Mutations in a helical minibinder against an archaeal CopG domain protein

The starting design is a 74-residue minibinder whose two helices lie against a largely helical surface of the target, an archaeal ribbon-helix-helix CopG domain-containing protein. All structures and binding changes described here come from computational prediction, not measurement.

Target sequence: MSERLSIVVPKDLNKEIEDLQKILKMDKSTLIRYLLSKSIEEIRIETAINEYRNEKVSFGKASEIAGVNLWRFIDICHQNNIPLKFSKDDAQVGIDFVEKFDFDEYETLMKKKLKNVD

Starting design: MSIKRILMLLEKIKVIKEAIKEDIEELEKILEDYENNGSSISKEQYEELKSVYEDLKGIYEFLEELEAFLEAMQ

Backbone model:
């Protein structure tokens, strides 16, 4: 089910949207939905990083706010120079990761990644 | 959490770290060959493998911290 959204857009912003429509060859509705989705994703990740850095949430909760899996969020923290702090909640996320780790699945993935290397 | 469960987790972590370490070492050789004299792999393949390498190193470091945490609980 779709929902309607109505906003008033300043002339300068609308011109930028129209210029981008020509570059990307997208209709306005499609471009706006794309921009909103991309911006929401970026805001969720930024918010998660800030909440975790400021010790307002656990590592596991931050991963949920960001909307990404555990190893993706570990990578994001590494890219942002955020040291991991082990709380009780962080340990539980790590324990769940270890208990769910499937060696056959991992080996299959790595063989595919390394298959084309001479 | 029971002592038995902690020991089982520590053993599984050790095996995971060993598997990941082997792949990290293999990737290091592949990436070094590319960076020094240009291997047969493409730049796109290099960048993909470098990303995998960095992900595995992050996971390895995380597991070392989890291992230390579990050992401290005993």
């Amino acid at each position: 089910m779709s929902e309607r959204l109505s906003i008033v857009v300043p002339k300068d912003l609308n011109k930028e949207i129209e210029d981008l429509q020509k570059i990307l060859k997208m209709d306005k509705s499609t471009l706006i939905r794309y921009l909103l989705s991309k911006s929401i994703e970026e805001i969720r990740i930024e918010t998660a990083i800030n909440e975790y850095r400021n010790e307002k949430v656990s590592f596991g909760k931050a991963s949920e706010i960001a909307g990404v899996n555990l190893w993706r969020f570990i990578d994001i923290c590494h890219q942002n120079n955020i040291p991991l702090k082990f709380s009780k909640d962080d340990a539980q996320v790590g324990i769940d990761f270890v208990e769910k780790f499937d060696f056959d699945e991992y080996e299959t993935l790595m063989k595919k990644k390394l298959k084309n290397v001479d | 959490m029971s002592i038995k469960r902690i020991l089982m987790l520590l053993e599984k972590i050790k095996v995971i770290k060993e598997a990941i370490k082997e792949d990290i070492e293999e990737l290091e050789k592949i990436l070094e060959d590319y960076e020094n004299n240009g291997s047969s792999i493409s730049k796109e393949q290099y960048e993909e493998l470098k990303s995998v390498y960095e992900d595995l190193k992050g996971i390895y470091e995380f597991l070392e911290e989890l291992e230390a945490f579990l050992e401290a609980m005993q």

The binder's first helix runs along the target from Ile95 to Val117, placing Leu9, Ile13, Val15 and Ile16 against the stretch around target Val98 and Phe103. The second helix returns past target Lys113 and Met110 and brings binder Phe62, Leu66 and Phe69 against target Phe86 and its neighbours. This design is the first parent, and each variant is compared with the parent current at the time.

E54Q is predicted to leave binding about the same. Binder Glu54, in the second helix, has no lasting partner, whereas the glutamine lies against target Arg72 and hydrogen bonds to it. The new bond brings no evident benefit, perhaps because it comes at the cost of a negative charge near that arginine. The parent is retained.

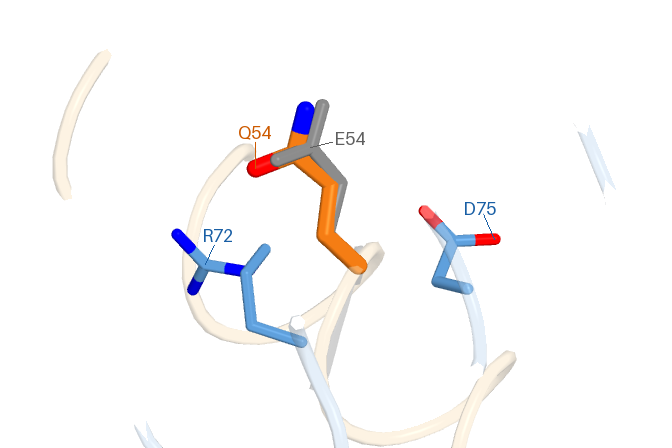
E54Q beside target Arg72 and Asp75, with the old binder laid onto the new pose, the old side chain gray, the new one orange and target residues blue. Dashes in these pictures mark polar contacts in a single prediction; the text counts only contacts that most of the models share.

K12R also makes no appreciable difference to predicted binding. From the first helix, binder Lys12 hydrogen bonds to the target backbone at Val98, Glu99 and Phe101. Arginine keeps the bonds to Val98 and Phe101 but gives up the one to Glu99, along with packing against target Phe103. Either long, positive donor appears to suit this backbone, and lysine stays.

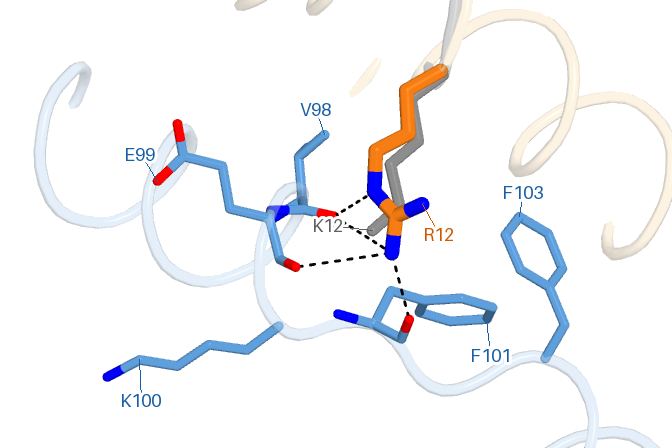
K12R with target Val98, Glu99, Phe101 and Phe103, the old binder superimposed on the new pose.

With S40T, predicted binding is essentially unchanged. Ser40 lies in the loop between the binder's helices and only grazes target Asp118, while threonine makes no persistent contact. Some packing shifts at the distant end of the second helix, but the loop position itself seems peripheral. The mutation is not kept.

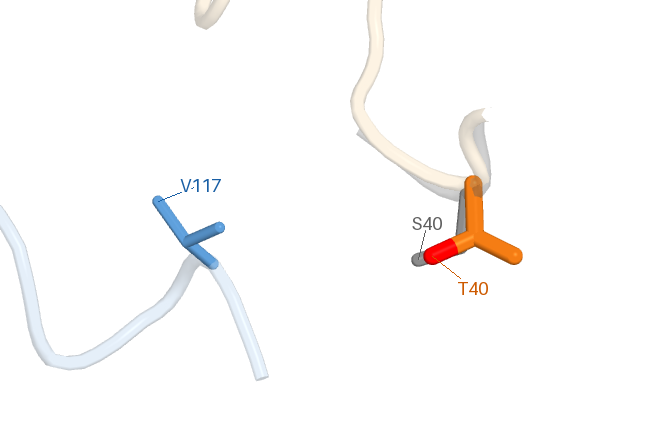
S40T near target Val117, with the old binder overlaid on the new pose.

F69E is predicted to weaken binding. Near the end of the second helix, binder Phe69 rests against target Phe86 and Ala91, whereas glutamate only brushes target Lys88 and Ala91. Binder Glu65 and Leu66 also lose their hold on Phe86, and new contacts farther back, including a hydrogen bond from binder Ser51 to target His78, do not compensate. A charge in place of the ring probably disrupts a shared nonpolar patch, and the parent keeps Phe69.

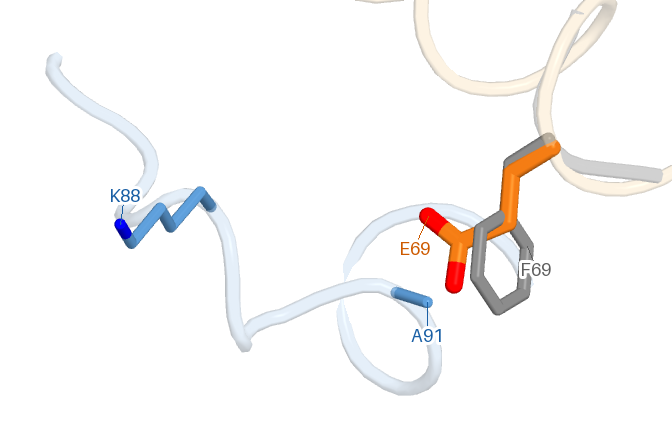
F69E beside target Lys88 and Ala91, with the old binder overlaid on the new pose.

The double mutation E48D/E65Q has little predicted effect. Both positions are in the second helix, and both keep their roles. The shorter Asp48 still forms a salt bridge with target Lys113, and Gln65 lies against target Phe86 as the glutamate does, suggesting that this contact needs no charge. Neither mutation is carried forward.

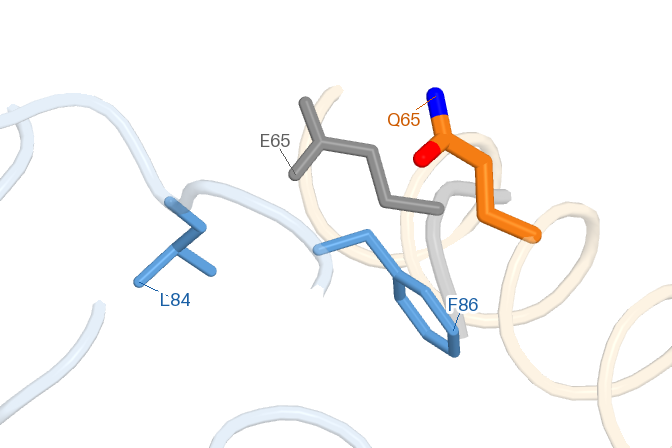
E65Q with target Leu84 and Phe86.

V52T leaves predicted binding level with the parent. Binder Val52, in the second helix, sits against target Met110 and Lys113. Threonine has nearly the same shape, preserves that packing and adds a hydrogen bond to Lys113. The bond may only repay the cost of taking a hydroxyl out of water. Valine remains.

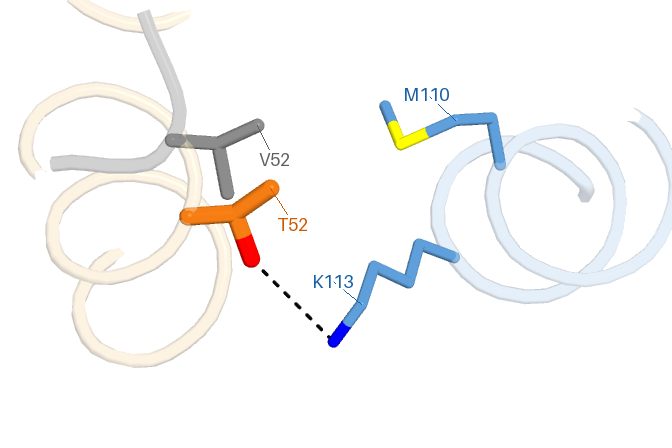
V52T with target Met110 and Lys113.

E54Q/E61V is predicted to strengthen binding. Neither of these second-helix glutamates has a stable target contact in the parent. Gln54 again hydrogen bonds to target Arg72, and Val61 now packs against target Ile74 and His78. Between them, binder Lys57 gains a salt bridge with target Asp75, and binder Asp55 a hydrogen bond to target Asn69. Because E54Q alone is neutral, the gain points to E61V, either by itself or in concert with Gln54. Valine plausibly supplies a nonpolar surface for Ile74 while removing a negative charge from the vicinity of Asp75. This variant becomes the parent.

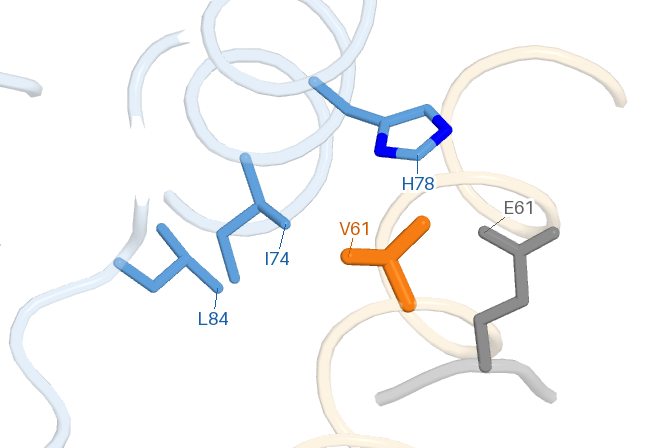
E61V with target Ile74, His78 and Leu84.

Against the new parent, L27W/L56N is predicted to bind about equally well. Binder Leu27, in the first helix, scarcely reaches target Met110 and Leu114, and the larger tryptophan packs against both. In the second helix, Asn56 exchanges leucine's packing with target Tyr106 and Met110 for a hydrogen bond to Tyr106. The salt bridge from binder Glu48 to target Lys113 is also lost. The mutations may offset one another or may each be neutral, and neither is adopted.

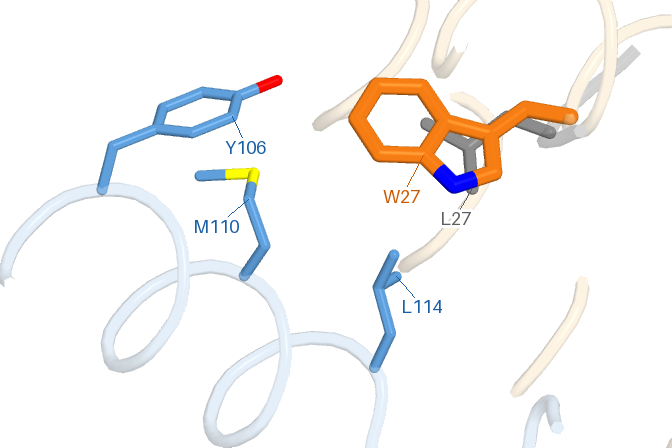
L27W with target Tyr106, Met110 and Leu114.

L27D/L49D likewise yields no clear change in predicted binding. The aspartates, one on each helix, replace the leucines' modest nonpolar contacts with salt bridges to target Lys113. Meanwhile binder Glu48 loses its own bridge to that lysine, and binder Ile30 leaves target Val117. The new acids seem mainly to take over an existing interaction, and the parent stands.

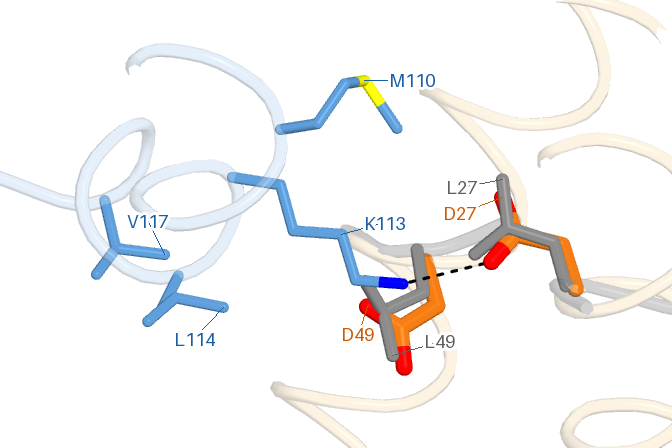
L27D/L49D with target Met110, Lys113, Leu114 and Val117.

K57R is predicted to improve binding. Binder Lys57, in the middle of the second helix, already lies against target Asp75 and forms a salt bridge with it. Arginine preserves both interactions and extends to target Gln79. Its longer reach and broad, flat charged group probably fit this polar edge of the interface better. The mutation joins E54Q/E61V in the parent.

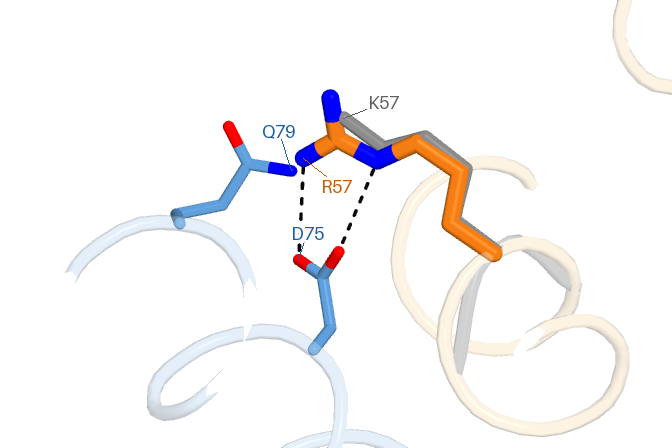
K57R with target Asp75 and Gln79.

Predicted binding holds steady with L66F. Binder Leu66, in the second helix, occupies a site lined by target Phe86, Ala91, Gly94 and Ile95. Phenylalanine keeps these partners and also reaches Val98, but binder Leu9 loses contact with target Ile95 and Glu99, as does binder Ile20 with target Tyr106. The site appears to accept the ring without rewarding it, and leucine stays.

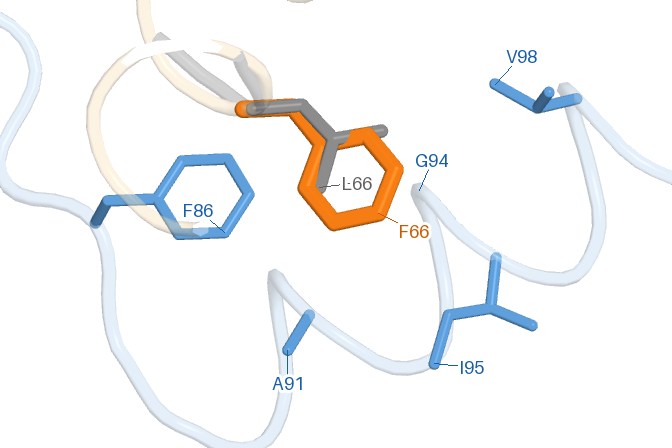
L66F with target Phe86, Ala91, Gly94, Ile95 and Val98.

I13S/L66F is also predicted to be neutral. Phe66 again extends to target Val98, while the small Ser13 in the first helix largely gives up isoleucine's packing against that same residue. The ring may cover for the missing isoleucine, although I13S is not examined alone. The parent is unchanged.

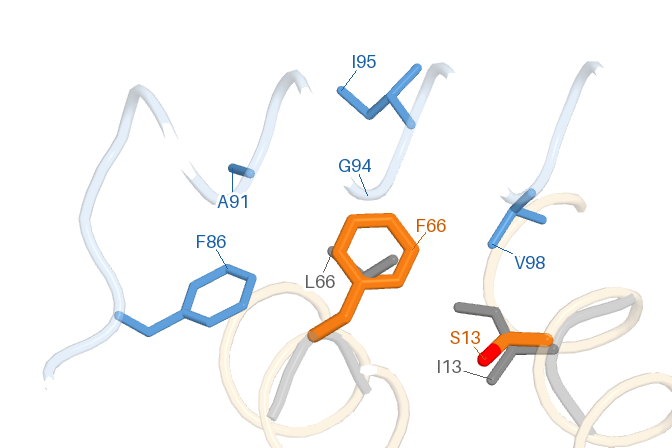
I13S/L66F with target Phe86, Ala91, Gly94, Ile95 and Val98.

For E26D/L27T, predicted binding stays close to the parent's. Both first-helix positions make only glancing contact to begin with. Asp26 no longer reaches target Leu114, and Thr27 skims Leu114 but not Met110. Binder position 27 has now accepted aromatic, acidic and small polar side chains, each alongside another mutation, which suggests that it contributes little. The pair is set aside.

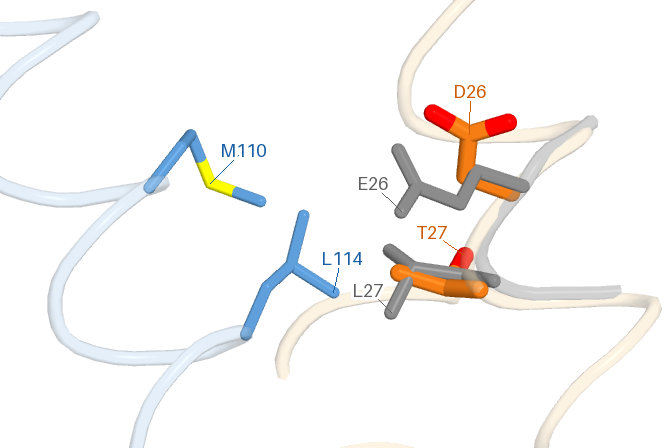
E26D/L27T with target Met110 and Leu114.

F62R is predicted to impair binding severely. From the second helix, binder Phe62 nestles among target Trp71, Ile74, Phe86 and Gly94. Arginine makes only marginal contact with target Phe86 and Asp90. The disturbance spreads along the helix, separating binder Gln54 from target Arg72 and binder Leu49 from target Lys113. The likely explanation is that the ring anchors this helix in a hydrophobic pocket where a charge is costly to bury. Phe62 is retained.

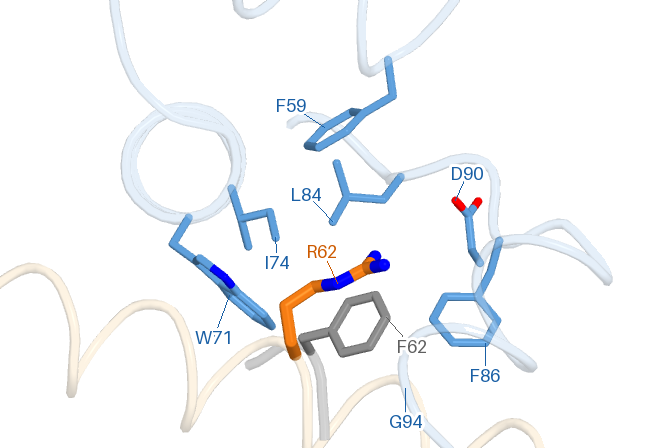
F62R with target Trp71, Ile74, Phe86, Asp90 and Gly94.

D55N neither strengthens nor weakens predicted binding noticeably. Binder Asp55, in the second helix, sits only loosely near target Asn69, Trp71 and Arg72 in this parent. Asparagine hydrogen bonds to Asn69 and rests against Trp71. The contacts do not explain why the closer fit brings no gain, and aspartate stays.

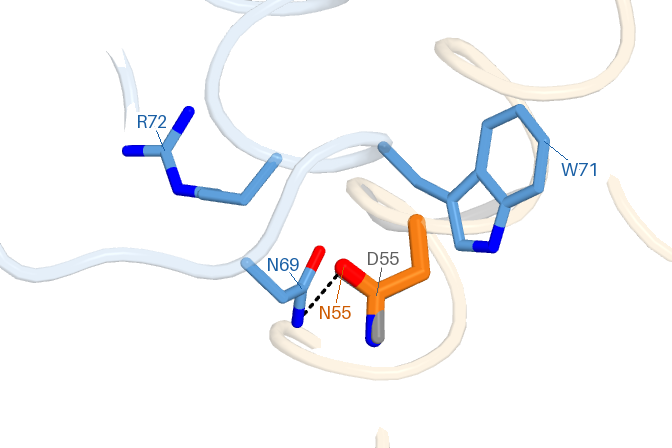
D55N with target Asn69, Trp71 and Arg72.

V52T, now made in the current parent, again has no clear predicted effect. Thr52 keeps the packing against target Met110 and Lys113 and hydrogen bonds to the lysine, while binder Arg57 loses contact with target Gln79. The agreement between the two backgrounds suggests that either small branched side chain serves here. The mutation is not adopted.

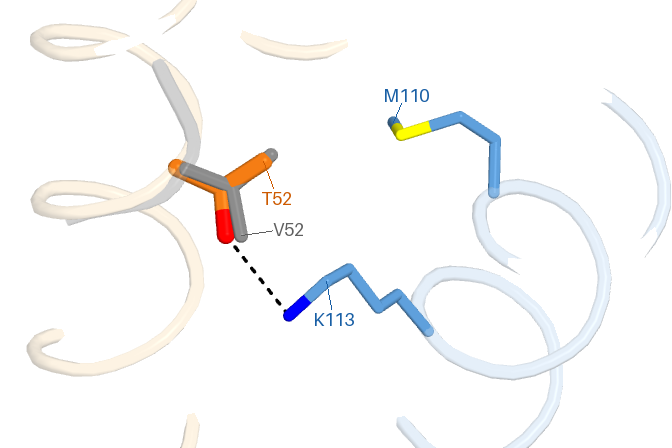
V52T beside target Met110 and Lys113.

D23E/E65Y is predicted to bind much like the parent. In the first helix, Glu23 stays against target Met110 but loses the aspartate's hydrogen bond and packing with target Tyr106, and binder Leu56 parts from both target residues. In the second helix, Tyr65 keeps the contacts with target Leu84 and Phe86 and adds a hydrogen bond to the Leu84 backbone. A loss at one site may balance a gain at the other, but the pair cannot establish this. Neither mutation is kept.

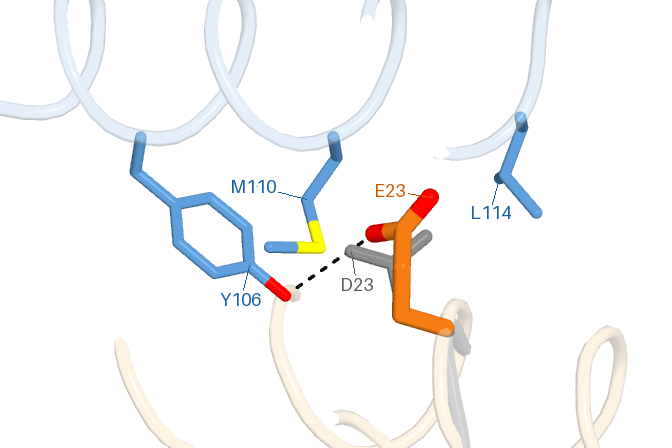
D23E with target Tyr106, Met110 and Leu114.

The best design overall is E54Q/K57R/E61V. It is predicted to bind far more strongly than the starting design, and its interface is modelled with confidence.

Final design: MSIKRILMLLEKIKVIKEAIKEDIEELEKILEDYENNGSSISKEQYEELKSVYQDLRGIYVFLEELEAFLEAMQ

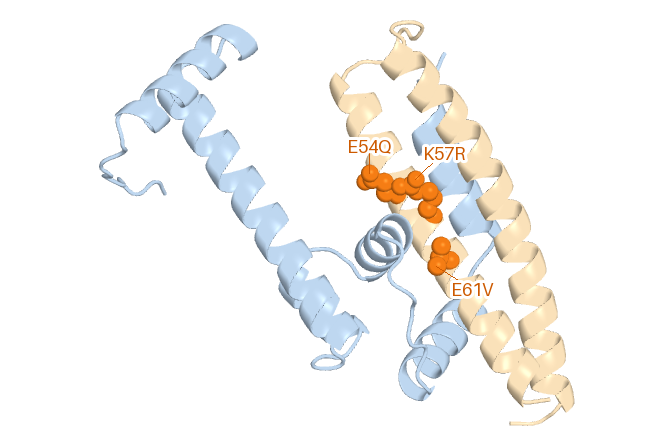
The final complex, with the target pale blue, the binder pale orange and the side chains changed by E54Q/K57R/E61V shown as orange spheres.

The predictions favor a binder whose second helix presents a nonpolar face to target Trp71, Ile74, Phe86 and the stretch from Ala91 to Ile95. Binder Phe62 appears central to that face, supported by Phe69 and by leucine or phenylalanine at position 66. Beside this core, they favor a small hydrophobic side chain at binder position 61, here valine accompanied by Gln54 against target Arg72, and an arginine at position 57 that spans target Asp75 and Gln79.

Elsewhere, the favored design keeps a nonpolar stripe on the first helix around target Val98 and Phe103, a positive donor at binder position 12 for the target backbone, a small branched residue at position 52 and an acid within reach of target Lys113. Added hydrogen bonds at binder positions 52, 54 or 55 bring no predicted gain on their own, and positions 26, 27 and 40 seem permissive. The clearest thing to avoid is a charged replacement for the aromatic rings that meet target Phe86, as with glutamate at binder position 69 and, above all, arginine at position 62.